# A minibinder for an Enterococcus MarR-type protein

The target is an HTH marR-type domain-containing protein from Enterococcus.

Target sequence: MTEDIGMLIKQLYDAKEKRANEQLKSFDLTFSQFRILIYLHEQLEPTSMKAVEREFSLTQQTVAGLVKRLESKGFLYTKESPTDKRAKEIRLTEKGEASYQEAAGAYYQAQTSLTKGLSAAEEMELQRMLKILLNNMSSVVE

Starting binder: MEFTPEEALDFLRKAVEEAKESGHLKGSDLFYLMKDLLEMVDDGDDIDEDEIIDAARQYARRLASQ

The predicted pose of the binder on its target:
């Protein structure tokens, strides 16, 4: 019984994604909602709707829907910009920041369990081999 | 491209399945949005039909530009 490396990679990706989604669900977050919270958490300044549209390459209507759902869950709020009353700023609430912190911890912990049972040397060798595979599949000319 | 809400939903399901099967999946934020919308629908959440249609249109445009 021979296992294809490509099939193993697909199975591993699917398992990793399923596990991540299960963790985020326990925090009342979808993956795209979580990515918005990550982005807002990383910004030093208040974030605009346009900034989110640009960062995520999504339409205004799509971003409005995402923001509305996060706002209805109490994770963020919008308010008029003090410098332009027609622009809206997006800010995390205390609940949003706390939910981000808990979800990020669980999400990244679940991701690091991938290499449980490997030594540090084995992990480094695996990383090296995976980078070779990535380079082979990304290159037009070898 | 014009979609009824049902057509858009069917298109998104097919698009997500094909991306998973091909291994061509990019970490595009549109893909994650499509997956999230489908999951919310499957969970019985009340999703604005215009959001589903917009996502389908946006993905169809990206396919046409490839």
């Amino acid at each position: 019984m021979t296992e294809d490396i490509g099939m193993l990679i697909k199975q591993l990706y699917d398992a990793k994604e399923k596990r991540a989604n299960e963790q985020l669900k326990s925090f009342d977050l979808t993956f795209s909602q979580f990515r918005i919270l990550i982005y807002l958490h990383e910004q030093l300044e208040p974030t605009s709707m346009k900034a989110v549209e640009r960062e995520f390459s999504l339409t205004q209507q799509t971003v409005a829907g995402l923001v509305k759902r996060l706002e209805s869950k109490g994770f963020l709020y919008t308010k008029e910009s003090p410098t332009d009353k027609r622009a809206k700023e997006i800010r995390l609430t205390e609940k949003g920041e706390a939910s981000y912190q808990e979800a990020a911890g669980a999400y990244y912990q679940a991701q690091t369990s991938l290499t449980k049972g490997l030594s540090a040397a084995e992990e480094m060798e695996l990383q090296r081999m995976l980078k070779i595979l990535l380079n082979n599949m990304s290159s037009v000319v070898e | 491209m014009e979609f009824t809400p049902e057509e858009a939903l069917d298109f998104l399901r097919k698009a997500v399945e094909e991306a998973k099967e091909s291994g061509h999946l990019k970490g595009s934020d549109l893909f994650y949005l499509m997956k999230d919308l489908l999951e919310m629908v499957d969970d019985g959440d009340d999703i604005d039909e215009d959001e589903i249609i917009d996502a389908a249109r946006q993905y169809a445009r990206r396919l046409a530009s490839q």

All structures here are computer models of the binder with its target, and all binding outcomes are predictions drawn from them.

## Helix 2 and the residues before it

The first design is K20G/D29Q, written K20->G/D29->Q from here on. Binder K20, in helix 1, grazes target K10, while D29, in helix 2, forms a salt bridge with target R35 and rests against F56. Binding under this pair is predicted to be impaired, and the starting binder remains the current lead. The variant has no reliable modelled pose. Glutamine gives up the charge that suits R35, and glycine tends to weaken helices, so either could be responsible.

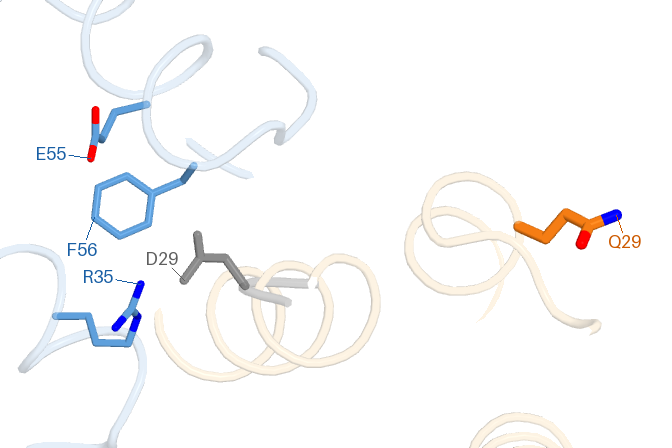
D29->Q overlaid on the earlier pose near target R35 and F56, with the old side chain gray, the new one orange and target residues blue. The close-ups each come from a single predicted structure, whose polar contacts are dashed; only those that persist from model to model count as bonds in the text.

Next is D36->E. Binder D36 hydrogen-bonds to target T30 and S32, including the S32 backbone, and lies against T30. With glutamate here, engagement will likely be impaired, so aspartate stays. No dependable complex emerges. The charge is unchanged, which suggests that one extra methylene carries the carboxylate past its partners.

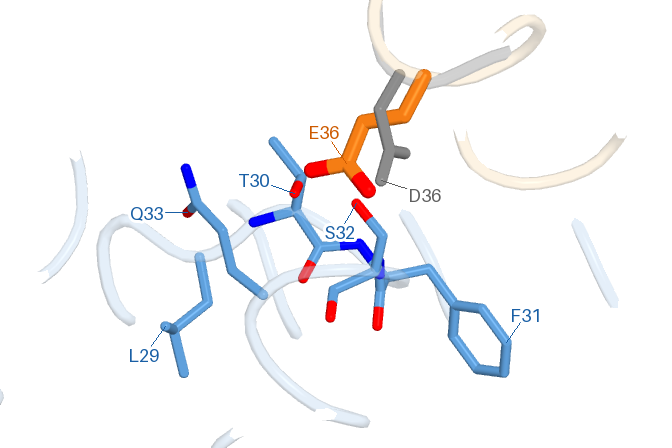
D36->E overlaid on the earlier pose near target T30, S32 and Q33.

H24->A changes a binder loop residue with no lasting target contact. For binding, it presumably makes the binder inferior to the current lead, and it is dropped. The pose becomes uncertain, and the contacts do not explain why.

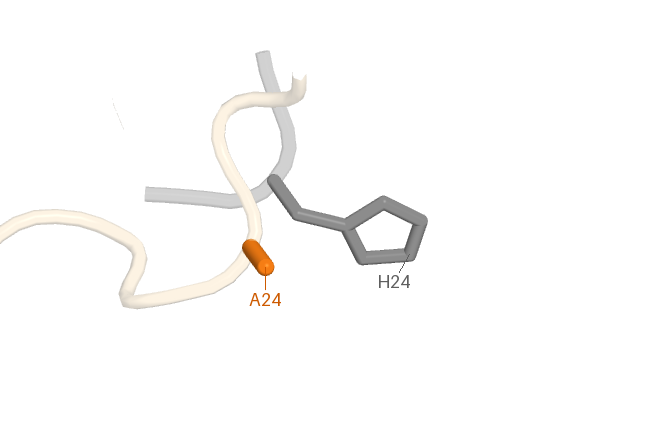
H24->A overlaid on the earlier pose, with no target residue close enough to draw.

## The polar rim and target R69

E51->Y alters helix 3, where the binder's glutamate sits against target G65 and pairs with R69. The forecast is a probable impairment, leaving the lead unchanged. The model cannot place this variant securely. Tyrosine plausibly costs the salt bridge while crowding the target's helix.

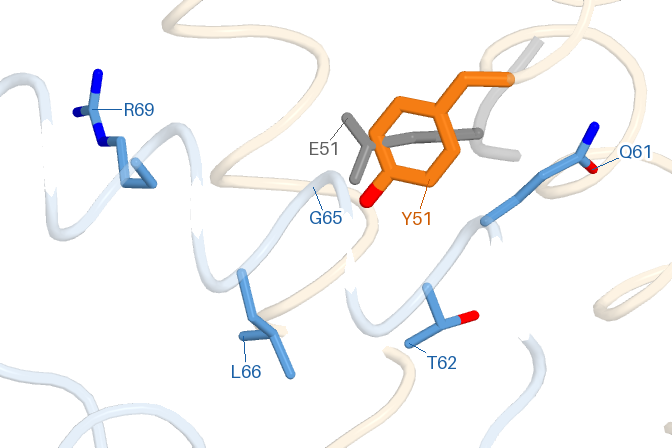
E51->Y with target Q61, G65 and R69.

D43->M/D50->N replaces two binder aspartates. D43 forms a salt bridge with target K25, and D50 makes a backbone hydrogen bond with target Q61. Predicted binding is impaired, and neither substitution is kept. The binding geometry is unresolved. Methionine cannot pair with lysine, whereas asparagine could retain a backbone bond, but the two effects are not separated.

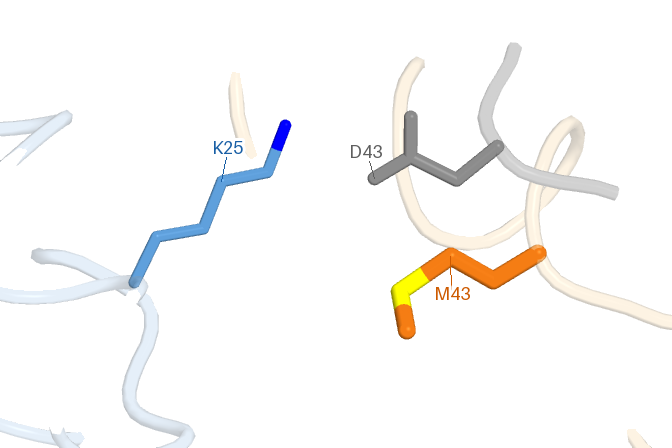
D43->M overlaid on the earlier pose beside target K25.

D29->E/E39->N lengthens the binder's partner for target R35 and neutralizes E39, which has no regular contact. If the binder takes on both, its engagement will likely suffer, so the lead stands. No trustworthy pose results. Position 29 may need aspartate's short reach as well as its charge, although asparagine at 39 could also destabilize helix 2.

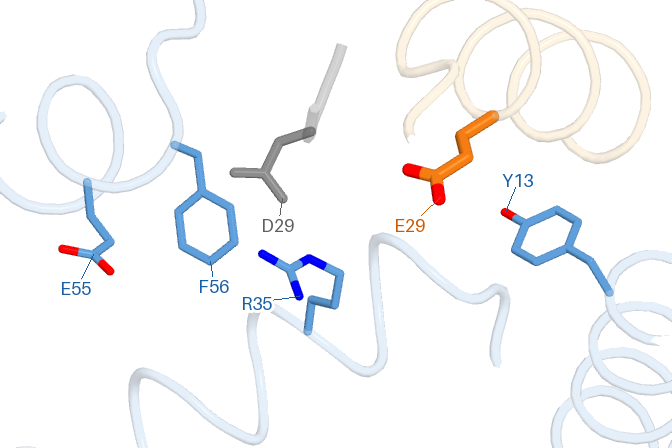
D29->E overlaid on the earlier pose near target R35 and F56.

M40->D replaces a binder methionine lying against target T30 and R69. This presumably leaves a poorer binder than the current lead, and it is set aside. An acid near arginine looks attractive, yet the model finds no firm arrangement. Aspartate favors helices poorly and may repel the binder's own D36 and D43.

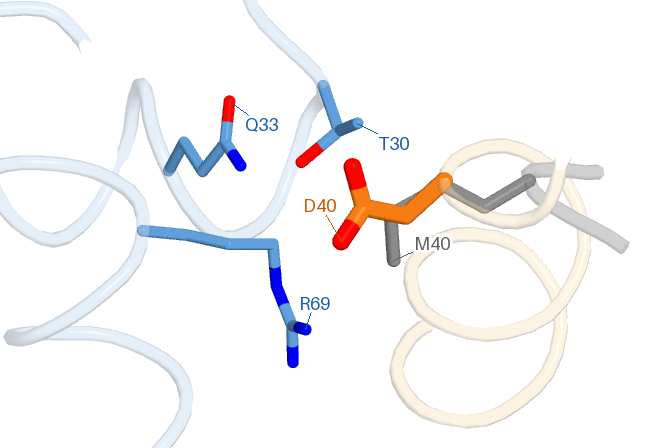
M40->D overlaid on the earlier pose near target T30, Q33 and R69.

## The surface around target S32 and T62

K26->A/L33->A trims two binder side chains. K26, in the loop, has no persistent contact, while L33 nestles against target T62 and L66. The result is a probable improvement in binding, and this design becomes the current lead. A26 brushes target Y13, and A33 makes a backbone hydrogen bond with target S32. Binder K20 and Y32 also gain backbone hydrogen bonds, with target K10 and S32 respectively. Less bulk may let helix 2 settle closer, though neither substitution can be credited alone.

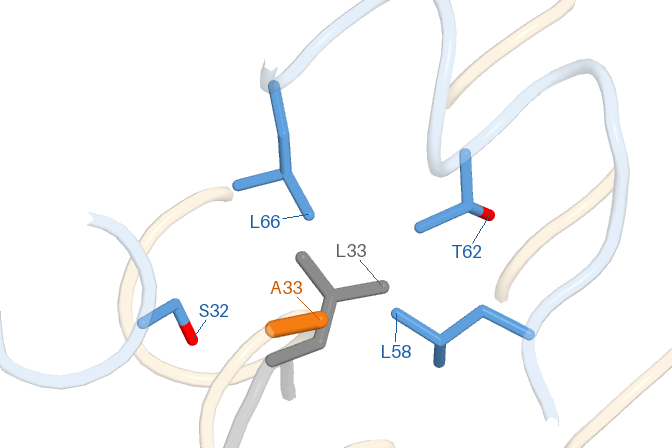
L33->A with target S32, L58, T62 and L66.

D54->T changes a helix 3 residue that hydrogen-bonds to target T59 and T62 and touches T59 and Q61. Binding is expected to be impaired, so D54 is retained. The complex is no longer modelled convincingly. Threonine, neutral and branched near the backbone, probably cannot reproduce the carboxylate's hydrogen bonds.

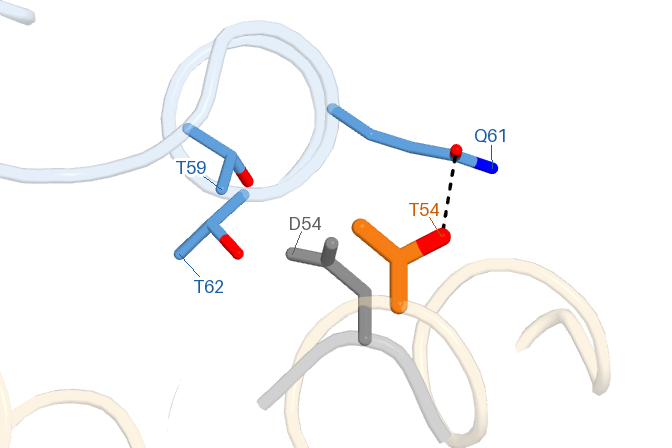
D54->T with target T59, Q61 and T62.

D29->R reverses the binder charge beside target R35 and F56. With it, engagement will likely be severely impaired, and the lead is unchanged. No credible pose is found. Arginine facing arginine suggests repulsion, and all three replacements tried here are consistent with a preference for a short acid.

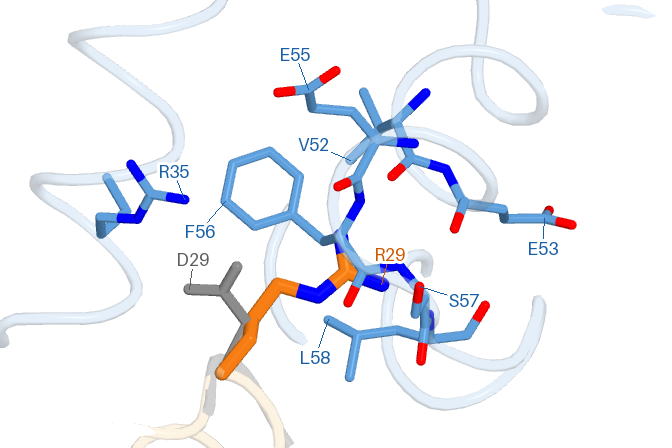
D29->R overlaid on the earlier pose near target R35, E55 and F56.

K20->W/D36->L introduces two hydrophobic side chains. Binder K20 now has its backbone bond with target K10, and D36 hydrogen-bonds to target T30 and S32. The pair presumably makes the binder far inferior to the current lead and is discarded. Its placement is uncertain. Leucine's side chain cannot hydrogen-bond to those hydroxyls, although the bulky tryptophan may share the blame.

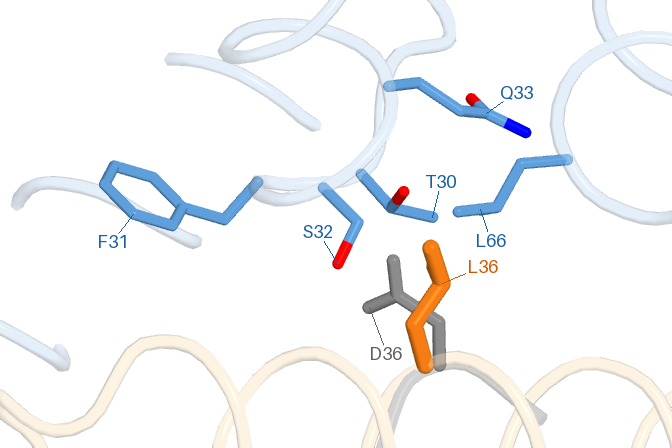
D36->L overlaid on the earlier pose near target T30, S32 and L66.

D36->E returns, now on the lead carrying A26 and A33, where the aspartate still bonds to target T30 and S32. A large impairment is probable, and aspartate again stays. The pose is unreliable once more. Seeing this in two backgrounds strengthens the inference that length matters here.

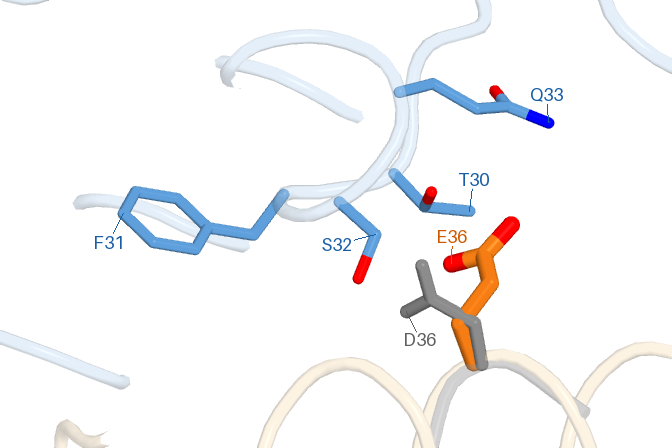
D36->E overlaid on the earlier pose near target T30, F31 and S32.

## Helix 2 opposite target E17 and F31

Y32->K/M40->D changes both ends of the helix 2 contact face. Binder Y32 hydrogen-bonds to target Y13, lies against E17 and F31, and makes a backbone bond with S32, while M40 rests on target R69. Predicted binding is greatly impaired, so neither is carried forward. The model settles on no clear complex. Losing the aromatic ring may matter, but M40->D was already unfavorable alone.

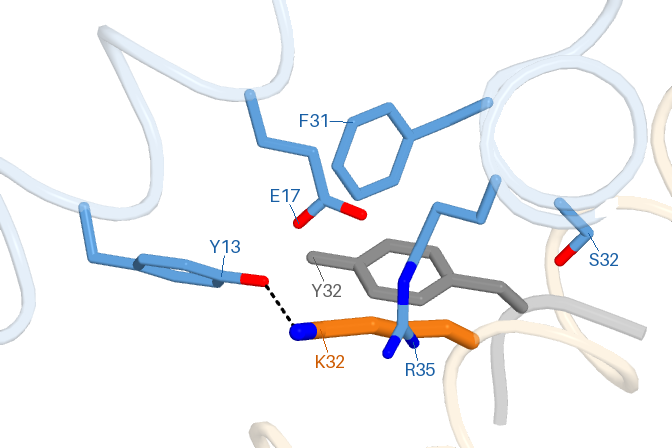
Y32->K with target Y13, E17, F31 and S32.

K35->E reverses a binder charge that forms a salt bridge with target E17. If the binder takes it on, engagement will likely be enhanced, and this becomes the current lead. E35 now sits near the like-charged E17. Binder Y32 leaves E17 and leans on target S32, and both Y32 and A33 lose their backbone bonds with S32. These contacts do not explain the gain, but they show that a modelled salt bridge can be dispensable.

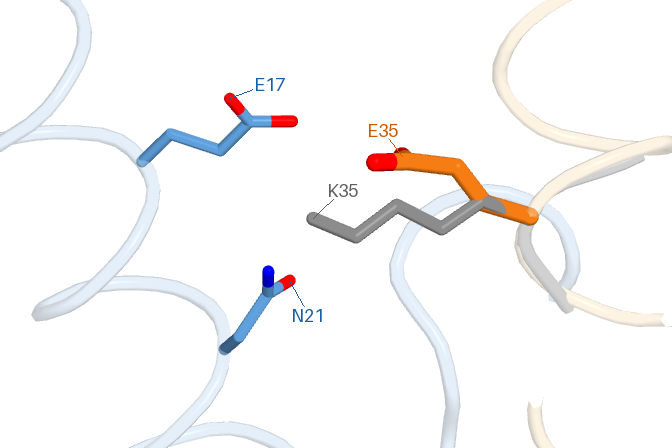
K35->E with target E17 and N21.

## Around the target's S57 to T59 loop

A55->L enlarges a helix 3 residue with no consistent target contact. It presumably leaves binding on par with the current lead, which keeps its alanine. L55 only skims target T62, while binder Q58 gains hydrogen bonds to target T59 and T62. The leucine seems tolerated but buries too little to help.

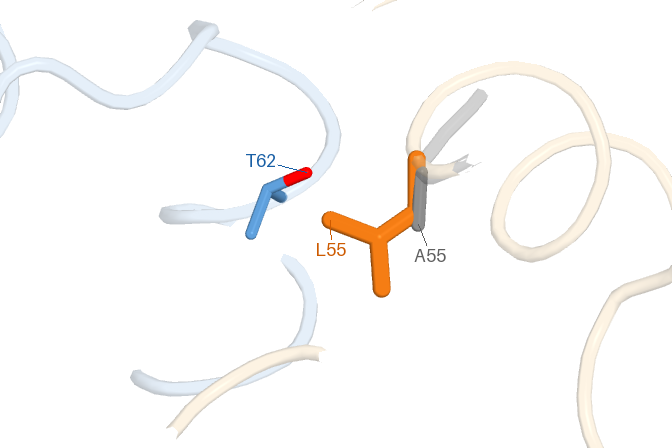
A55->L beside target T62.

Q58->L replaces a binder glutamine resting against target T59. The prediction is a large impairment, and glutamine stays. No well-defined pose remains. This patch offers hydroxyl and backbone groups, which an amide can probably satisfy better than a hydrocarbon.

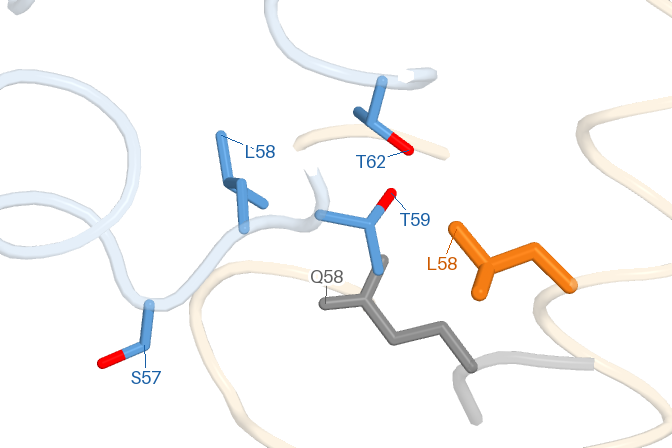
Q58->L with target S57, L58, T59 and T62.

L30->I reshapes the binder side chain that lies against target L58. Binding is predicted to improve, and the design becomes the current lead. I30 keeps that contact, binder A33 and Q58 now also meet target L58, and Q58 gains a hydrogen bond to target T59. The different branching may let these neighbors close around the target's leucine.

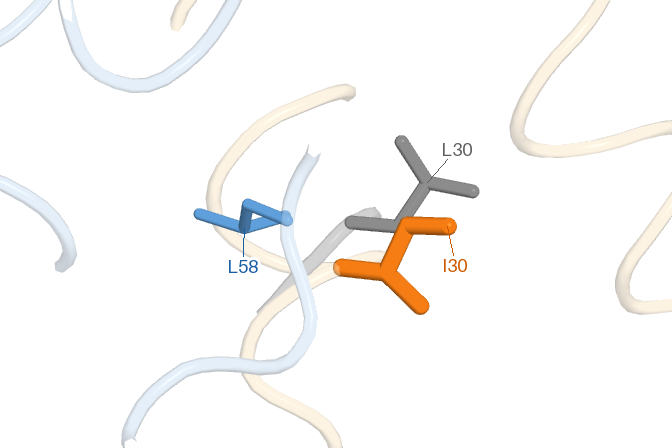
L30->I beside target L58.

## The binder's loop and position 40

H24->A/M40->A shortens binder H24, still without a stable contact, and M40, which rests on target R69. With both, engagement will likely be greatly enhanced, and they are kept. A24 remains out of steady contact, A40 just reaches R69, and binder D54 loses its hydrogen bond to target T62. In this model binder D36 also pairs with R69, so removing methionine may make room for that arginine. Unlike aspartate, alanine adds no charge and suits a helix. Still, M40->A is never tested alone, and H24->A was unfavorable in the starting binder, so the credit is unresolved.

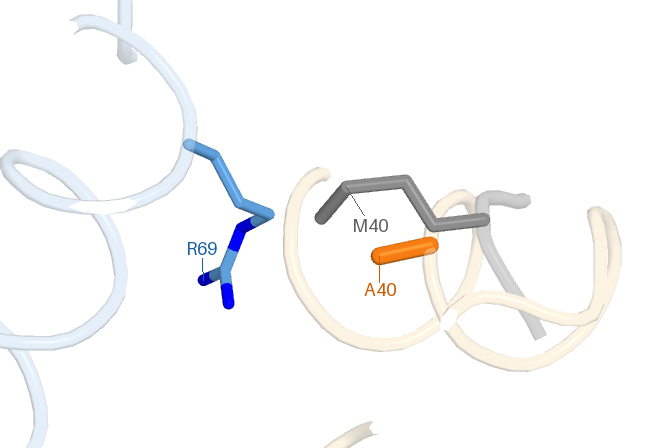
M40->A beside target R69.

## What the target wants

The best design overall carries H24->A/K26->A/L30->I/L33->A/K35->E/M40->A. It is predicted to bind far better than the start, with a confidently modelled interface.

Final binder: MEFTPEEALDFLRKAVEEAKESGALAGSDIFYAMEDLLEAVDDGDDIDEDEIIDAARQYARRLASQ

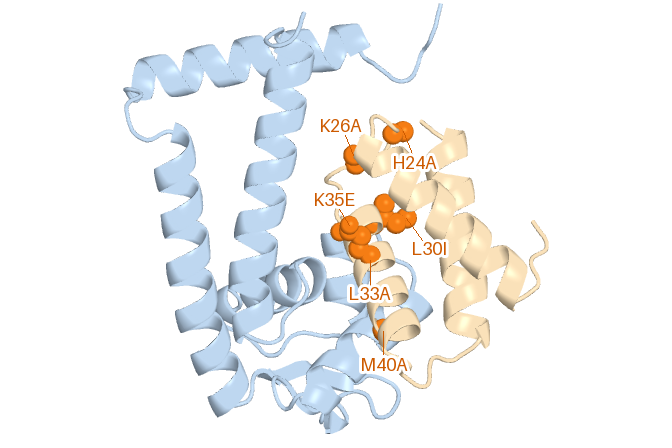
The final complex, with the target pale blue, the binder pale orange and side chains that differ from the start as orange spheres.

The predictions favor acids at specific binder positions. D29 pairs with target R35, D36 and E51 pair with target R69, and D54 hydrogen-bonds to target T59. D36 also bonds to target T30 and Q33, and its short reach appears important.

They also favor compact hydrophobic residues, I30 and A33, against target L58, and the aromatic Y32 against target F31 and S32. On helix 3, the polar Q58 serves target T59 and T62, while R62 bonds to the backbone of target S57, though it is never varied. Glutamate is preferred to lysine at binder position 35, and the alanines at 24, 26, 33 and 40 are supported only as paired substitutions.

The models argue against lengthening D36, reversing the charge of D29, replacing E51 or D54 with the neutral residues tried, putting leucine at binder position 58, and adding aspartate at 40.